The target is a carboxypeptidase regulatory-like domain-containing protein from Planctomycetia, possibly a single domain of it. Its site combines small, mostly nonpolar strand residues with loops bearing prolines and charged side chains. The binder is a nanobody, numbered sequentially rather than by an antibody scheme. All structures and binding effects here are computed, not measured.

Target sequence: MLAVGCGPKRDPNLPPTAPASGQVMYNGKPIDHGAVTLHPVGEGNPAVGALDENGKFTLSTYSRGDGAVLGPHKVTIDIPPPLDGIAAGEVLRVPRAYTDPATSPLSVEITADGRNDLQLVVEDP

Starting nanobody: QVQLVESGGGLVQAGGSLRLSCAASGFPFFIAIMAWYRQAPGKEREWVAAIFSGDDRTKYADSVKGRFTISRDNAKNTVYLQMNSLKPEDTAVYYCYVLYAGHYWGQGTQVTVSA

In the starting model, CDR1 lies against target Val48 and Ser60–Arg64, and CDR2 against target Asp32, His33 and Ala50–Asp52. CDR3 and the framework cover the target's Asp78–Leu83 stretch. Each round mutates the working design, initially this nanobody, and is compared with it.

Round 1. The Ile31→His, Phe52→Asp, Ser53→Val variant is predicted to bind worse and is dropped. His31 gains a backbone hydrogen bond to target Thr61 but leaves target Val48. The aspartate gives up the phenylalanine's packing on target His33 and Ala50, and the pose shifts.

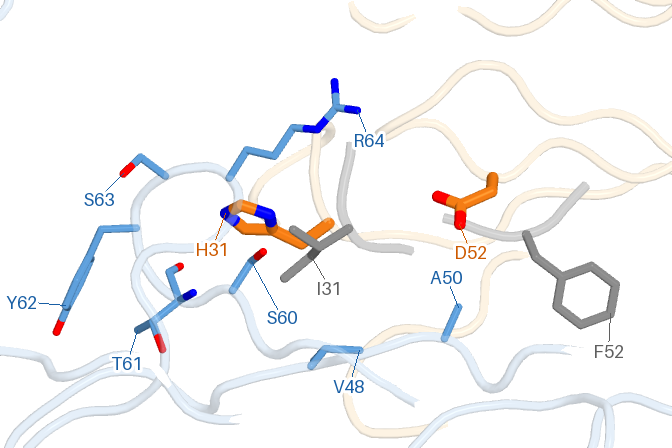
Ile31→His and Phe52→Asp near target Val48, Ala50 and Thr61, with old side chains gray, new ones orange and target residues blue. The close-ups each come from a single predicted structure, whose polar contacts are dashed; a bond that most other predictions lack is treated as absent in the text.

Round 2. Phe30→Asp, Phe52→Met and Tyr97→Glu weaken predicted binding. Asp30 only grazes target Arg64, where the ring had packed, and Glu97 abandons target Pro80 and Pro81. Carboxylates probably replace these broad aromatic faces poorly.

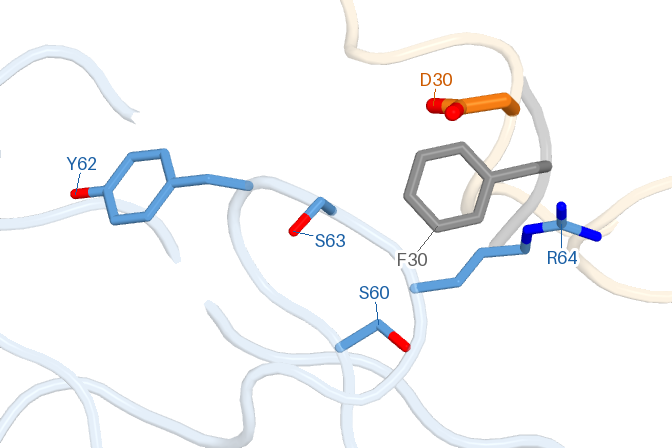
Phe30→Asp beside target Ser63 and Arg64.

Round 3. Consider Arg57→Ser with Leu99→Val, which greatly worsens computed binding. Ser57 loses the arginine's hydrogen bonds to the backbone of target Asp32 and Leu51, while Val99 no longer packs on target Pro80. Both side chains appear too short.

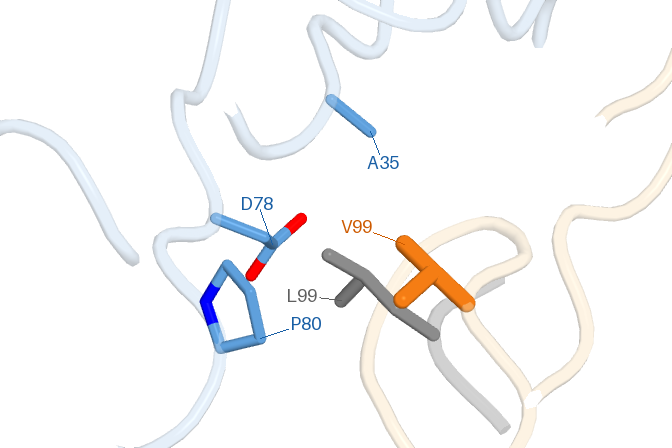
Leu99→Val with target Ala35, Asp78 and Pro80.

Round 4. The Pro28→Gly, Phe30→His, Leu99→Phe variant is predicted to bind far less avidly than the working design. Phe99 keeps the leucine's partners and adds target Val48, but the pose shifts, and binder Ile31, Ile33 and Phe52 each lose packing. The larger ring may displace its neighbors.

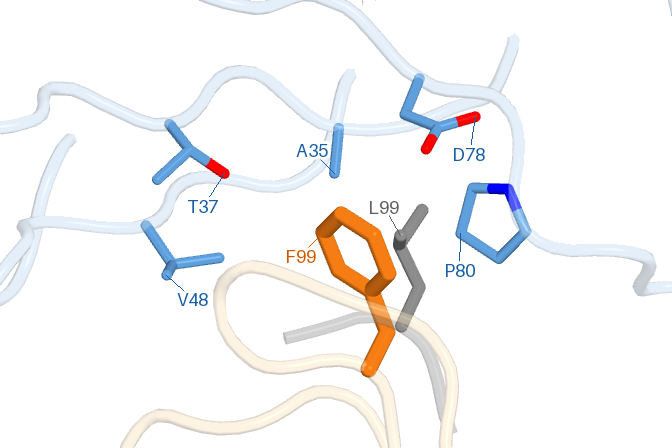
Leu99→Phe among target Ala35, Val48, Asp78 and Pro80.

Round 5. The Phe30→His, Arg57→Lys, His103→Asn variant is dropped for weaker predicted binding. His30 trades packing for a backbone hydrogen bond to target Tyr62, and Asn103 loses the hydrogen bond to target Asp78. Lys57 keeps the charge but no steady contact, suggesting that arginine's multiple hydrogen-bond donors matter.

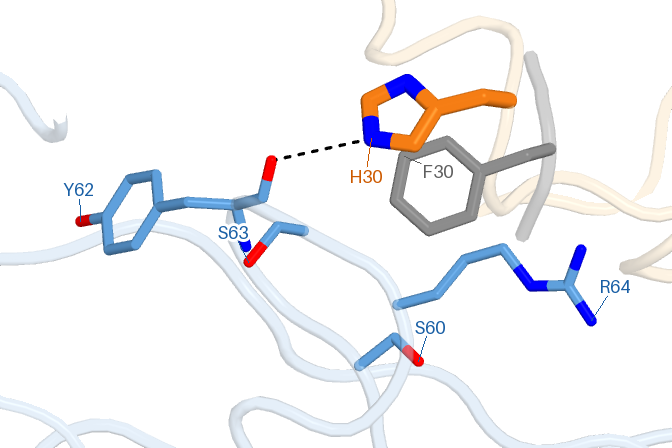
Phe30→His near target Tyr62, Ser63 and Arg64.

Round 6. Pro28→Thr, Phe30→Lys and Ile31→Gln reduce modelled binding. Lys30 brings a positive charge close to target Arg64, a probable repulsion. Gln31 hydrogen-bonds to target Ser60 but surrenders the packing on target Val48.

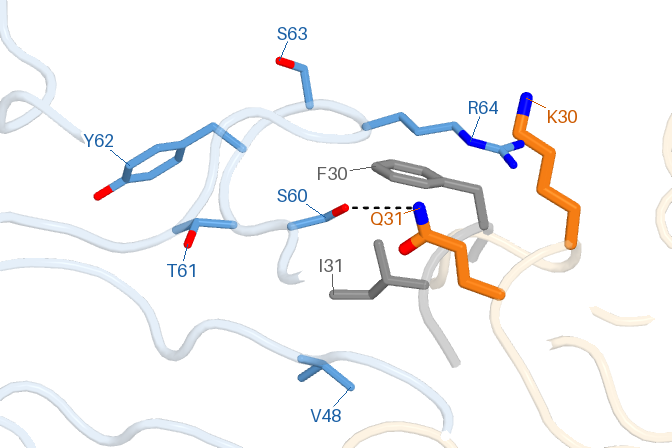
Ile31→Gln and Phe30→Lys with target Val48, Ser60 and Arg64.

Round 7. Phe52→Tyr, Tyr97→Phe and Ala101→Tyr together make predicted binding much worse. Tyr52 loses target His33, Phe97 retains both prolines, and Tyr101 moves from target Pro46 to His39. These modest changes do not readily explain so large a decline.

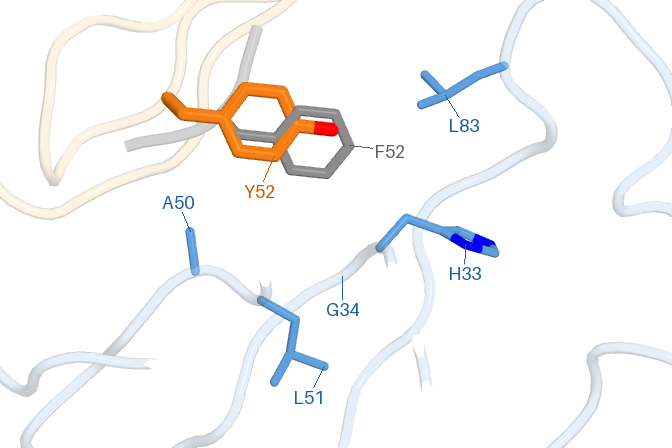
Phe52→Tyr near target His33 and Ala50.

Round 8. The Pro28→Leu, Tyr97→Asp, Leu99→Ile variant is expected to bind far less avidly. Leu28 reaches target Tyr62, but Asp97 leaves the proline pair, and Ile99 loses target Ala35 and Asp78. Isoleucine matches leucine in size, so its branching may be at fault.

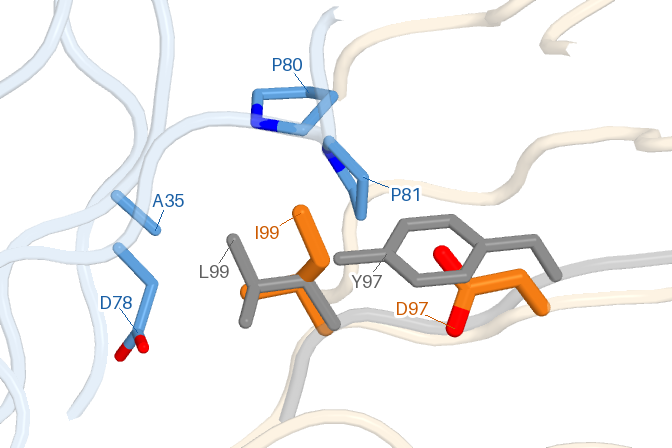
Leu99→Ile and Tyr97→Asp facing target Ala35, Asp78, Pro80 and Pro81.

Round 9. The Phe52→Met, Gly54→Asn variant brings no clear predicted gain or loss and is not retained. Met52 gives up target His33 and only brushes Ala50. New hydrogen bonds from the binder's backbone to target Arg64 may compensate.

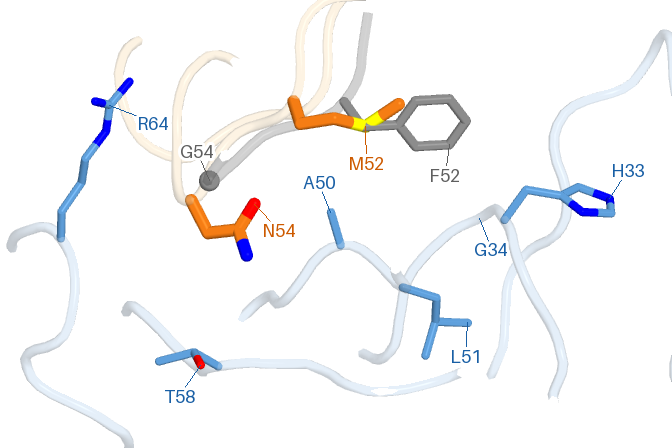
Phe52→Met and Gly54→Asn near target His33, Ala50 and Arg64.

Round 10. Ile31→Thr and Lys59→Arg improve predicted binding and enter the working design. Thr31 preserves packing on target Val48 and Ser60, while Arg59 has no steady partner. Binder Phe30 now reaches target Ser60, and binder Leu99 reaches target Ile79. A smaller residue at 31 may allow closer seating, although neither mutation is tested alone.

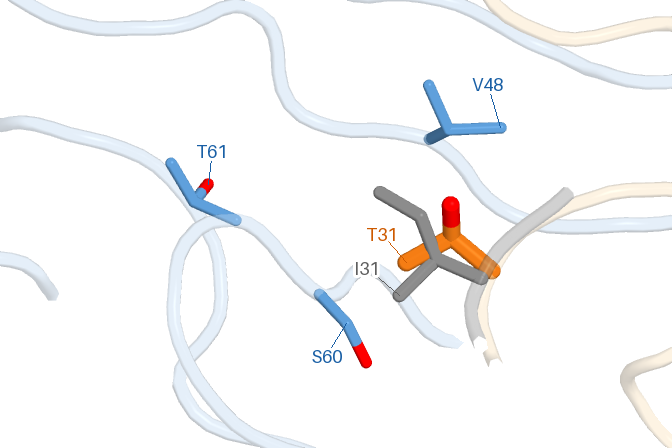
Ile31→Thr against target Val48 and Ser60.

Round 11. Consider Phe30→Gln, Ile33→Lys and Ala101→Ser, which sharply worsen computed binding. No reliable complex emerges, so the new contacts are unknown. Ile33 had rested on target Gly34 and Ala50, a surface that seems ill suited to burying a charge.

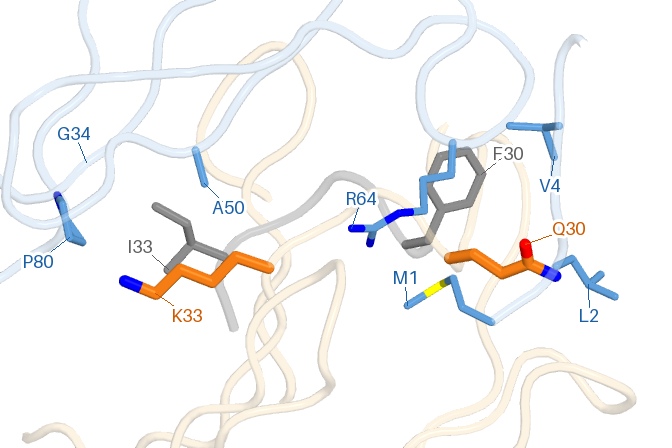
Ile33→Lys and Phe30→Gln with target Gly34, Ala50 and Arg64.

Round 12. The Pro28→Arg, Ala101→Asn variant is predicted to bind less avidly than the working design. Arg28 finds no partner, and Asn101 still touches target Pro46. The cost may be indirect, since binder Thr31 slips off target Val48 and binder Ile33 off target Ala50.

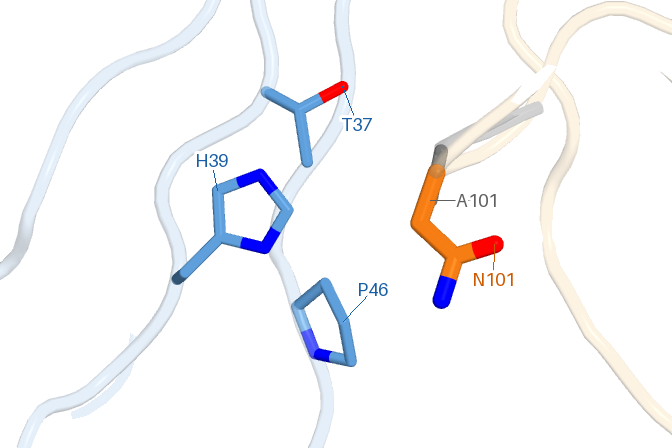
Ala101→Asn beside target Pro46.

Round 13. The Gly54→Tyr, Asp55→Thr, Tyr100→Leu variant is predicted to bind far worse and is discarded. Tyr54 adds packing on target Thr58 and Arg64, and Leu100 still meets target Val48. However, binder Ala101 and His103 lose packing on target Pro46 and Asp78, respectively, so Tyr100 may help position CDR3.

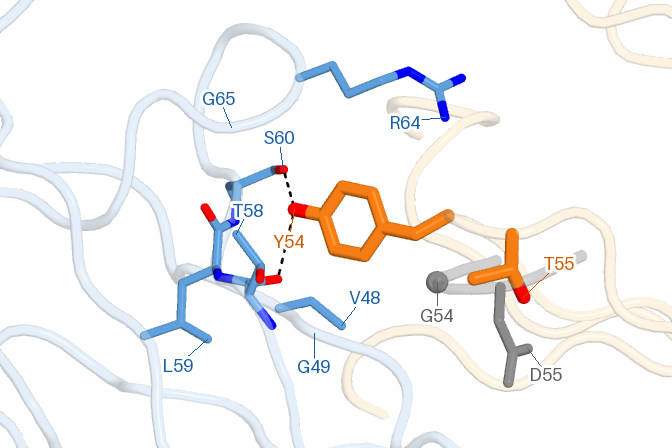
Gly54→Tyr and Asp55→Thr near target Thr58 and Arg64.

Round 14. Arg59→Leu, Leu99→Phe and Tyr100→Met greatly weaken modelled binding. Met100 retains target Val48, but Phe99 loses target Ile79. Binder Tyr97 and His103 also shed packing, on target Pro81 and Asp78, again suggesting a disturbed CDR3.

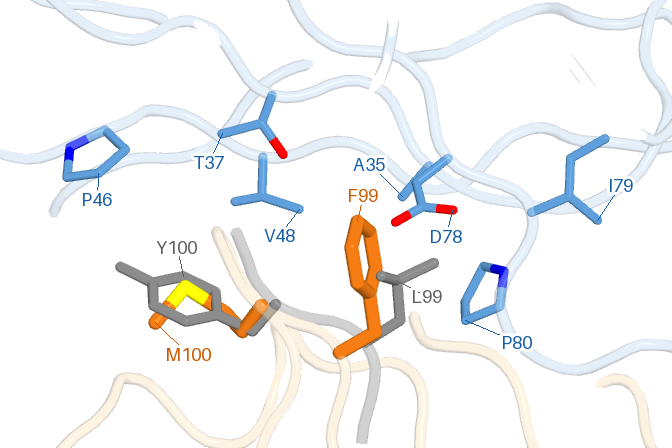
Leu99→Phe and Tyr100→Met with target Val48, Asp78, Ile79 and Pro80.

Round 15. Thr31→Ile, Ser53→Glu and Arg57→Met together worsen predicted binding. The restored Ile31 misses target Val48 in a shifted pose, and Glu53 makes only glancing contacts. Met57 is long but cannot donate the arginine's hydrogen bonds to the target backbone.

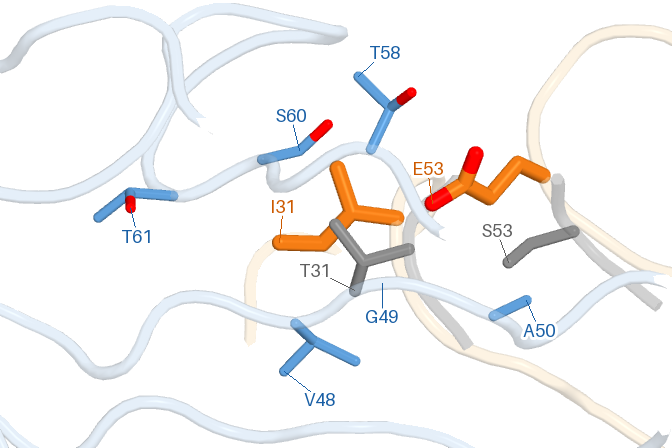
Thr31→Ile and Ser53→Glu near target Val48, Ala50 and Ser60.

Round 16. The Pro28→Leu, Thr31→Val, Ser53→Asp variant is expected to bind more avidly and becomes the working design. Where proline only skimmed target Thr61, Leu28 packs along Ser60, Thr61 and Tyr62. Val31 holds target Val48, Asp53 touches the target lightly, and binder Arg59 gains a salt bridge to target Glu90. Leu28 also appeared in round 8, where the CDR3 mutations probably outweighed any benefit.

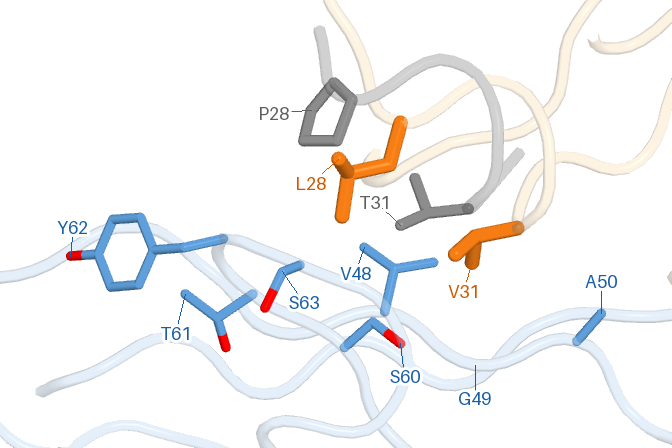
Thr31→Val and Pro28→Leu against target Val48, Ser60, Thr61 and Tyr62.

Round 17. The Arg59→Asn, Tyr97→Ile, Tyr100→Ser variant is dropped, its predicted binding being far worse. Its placement is too uncertain to assign contacts. It removes the charge paired with target Glu90 and the rings covering target Pro80, Pro81 and Val48, and any of these losses could contribute.

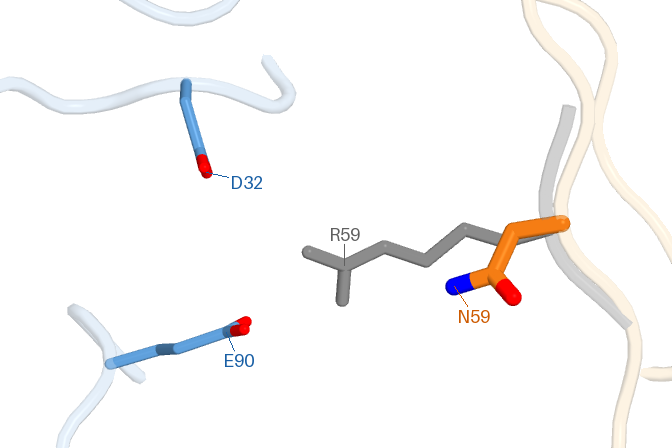
Arg59→Asn overlaid on the earlier design's pose, with target Asp32 and Glu90.

Round 18. Leu28→Lys, Asp53→Trp and Tyr97→His markedly weaken computed binding. Lys28 leaves the target's Ser60–Tyr62 stretch, His97 only grazes target Pro81, and the salt bridge to target Glu90 disappears. New packing of Trp53 on target Arg64 evidently does not compensate.

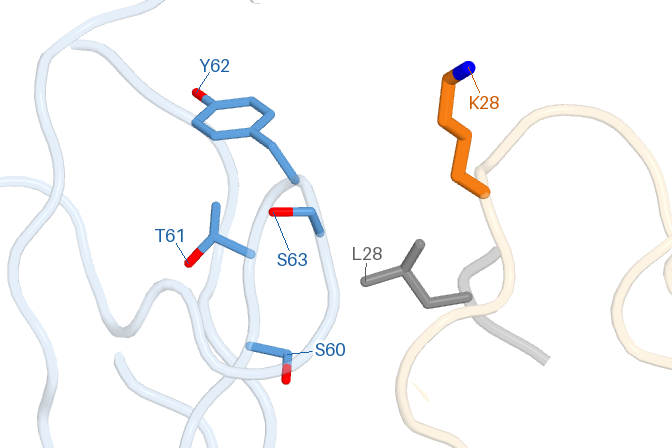
Leu28→Lys beside target Ser60, Thr61 and Tyr62.

Round 19. Consider Phe30→Met, Phe52→Leu and Asp56→Gly, which improve predicted binding and are kept. Met30 stays on target Arg64 and Leu52 on target His33, so neither contact requires a ring. Binder Val31 moves from target Val48 to Ser60 and Arg64. Position 56 has no steady contact before or after, though glycine may help CDR2 settle. The contacts do not single out a cause.

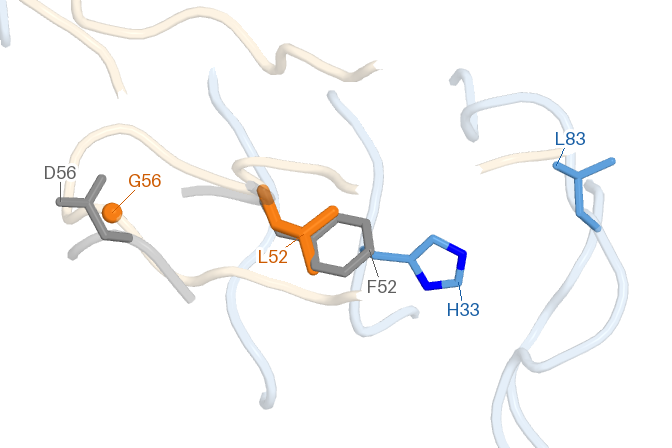
Phe52→Leu and Asp56→Gly with target His33 and Leu83.

The best design combines rounds 10, 16 and 19. It has a confidently modelled interface and is predicted to bind far better than the starting nanobody.

Final nanobody: QVQLVESGGGLVQAGGSLRLSCAASGFLFMVAIMAWYRQAPGKEREWVAAILDGDGRTRYADSVKGRFTISRDNAKNTVYLQMNSLKPEDTAVYYCYVLYAGHYWGQGTQVTVSA

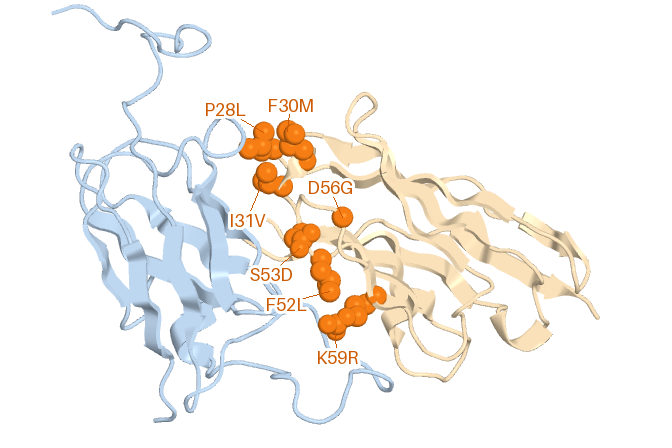
The final complex, with the target pale blue, the binder pale orange and side chains that differ from the start as orange spheres.

Because mutations were tested in groups, the preferences at individual positions are inferences. The predictions favor an intact CDR3, with Tyr97 on target Pro80 and Pro81, Leu99 between target Ala35 and Pro80, Tyr100 on target Val48, a small Ala101 at target Pro46, and His103 hydrogen-bonded to target Asp78. Framework Tyr37 and Trp105, never varied, also hold target Pro81.

In CDR1, the models favor nonpolar packing: leucine at 28 by target Tyr62, methionine or phenylalanine at 30 on target Arg64, a compact valine or threonine at 31, and isoleucine at 33 over target Gly34, Ala35 and Ala50. In CDR2, they favor leucine or phenylalanine at 52 against target His33, with polar anchors around it. These are Arg57 to the backbone of target Asp32 and Leu51, Arg59 to target Glu90 and, in the final model, Asp55 to target Arg64.

The predictions argue against charges at binder positions 28, 30, 33 and 97, and against trading CDR1 packing for an isolated hydrogen bond. They also disfavor replacing Arg57, Tyr97, Leu99 or Tyr100, even with similar side chains.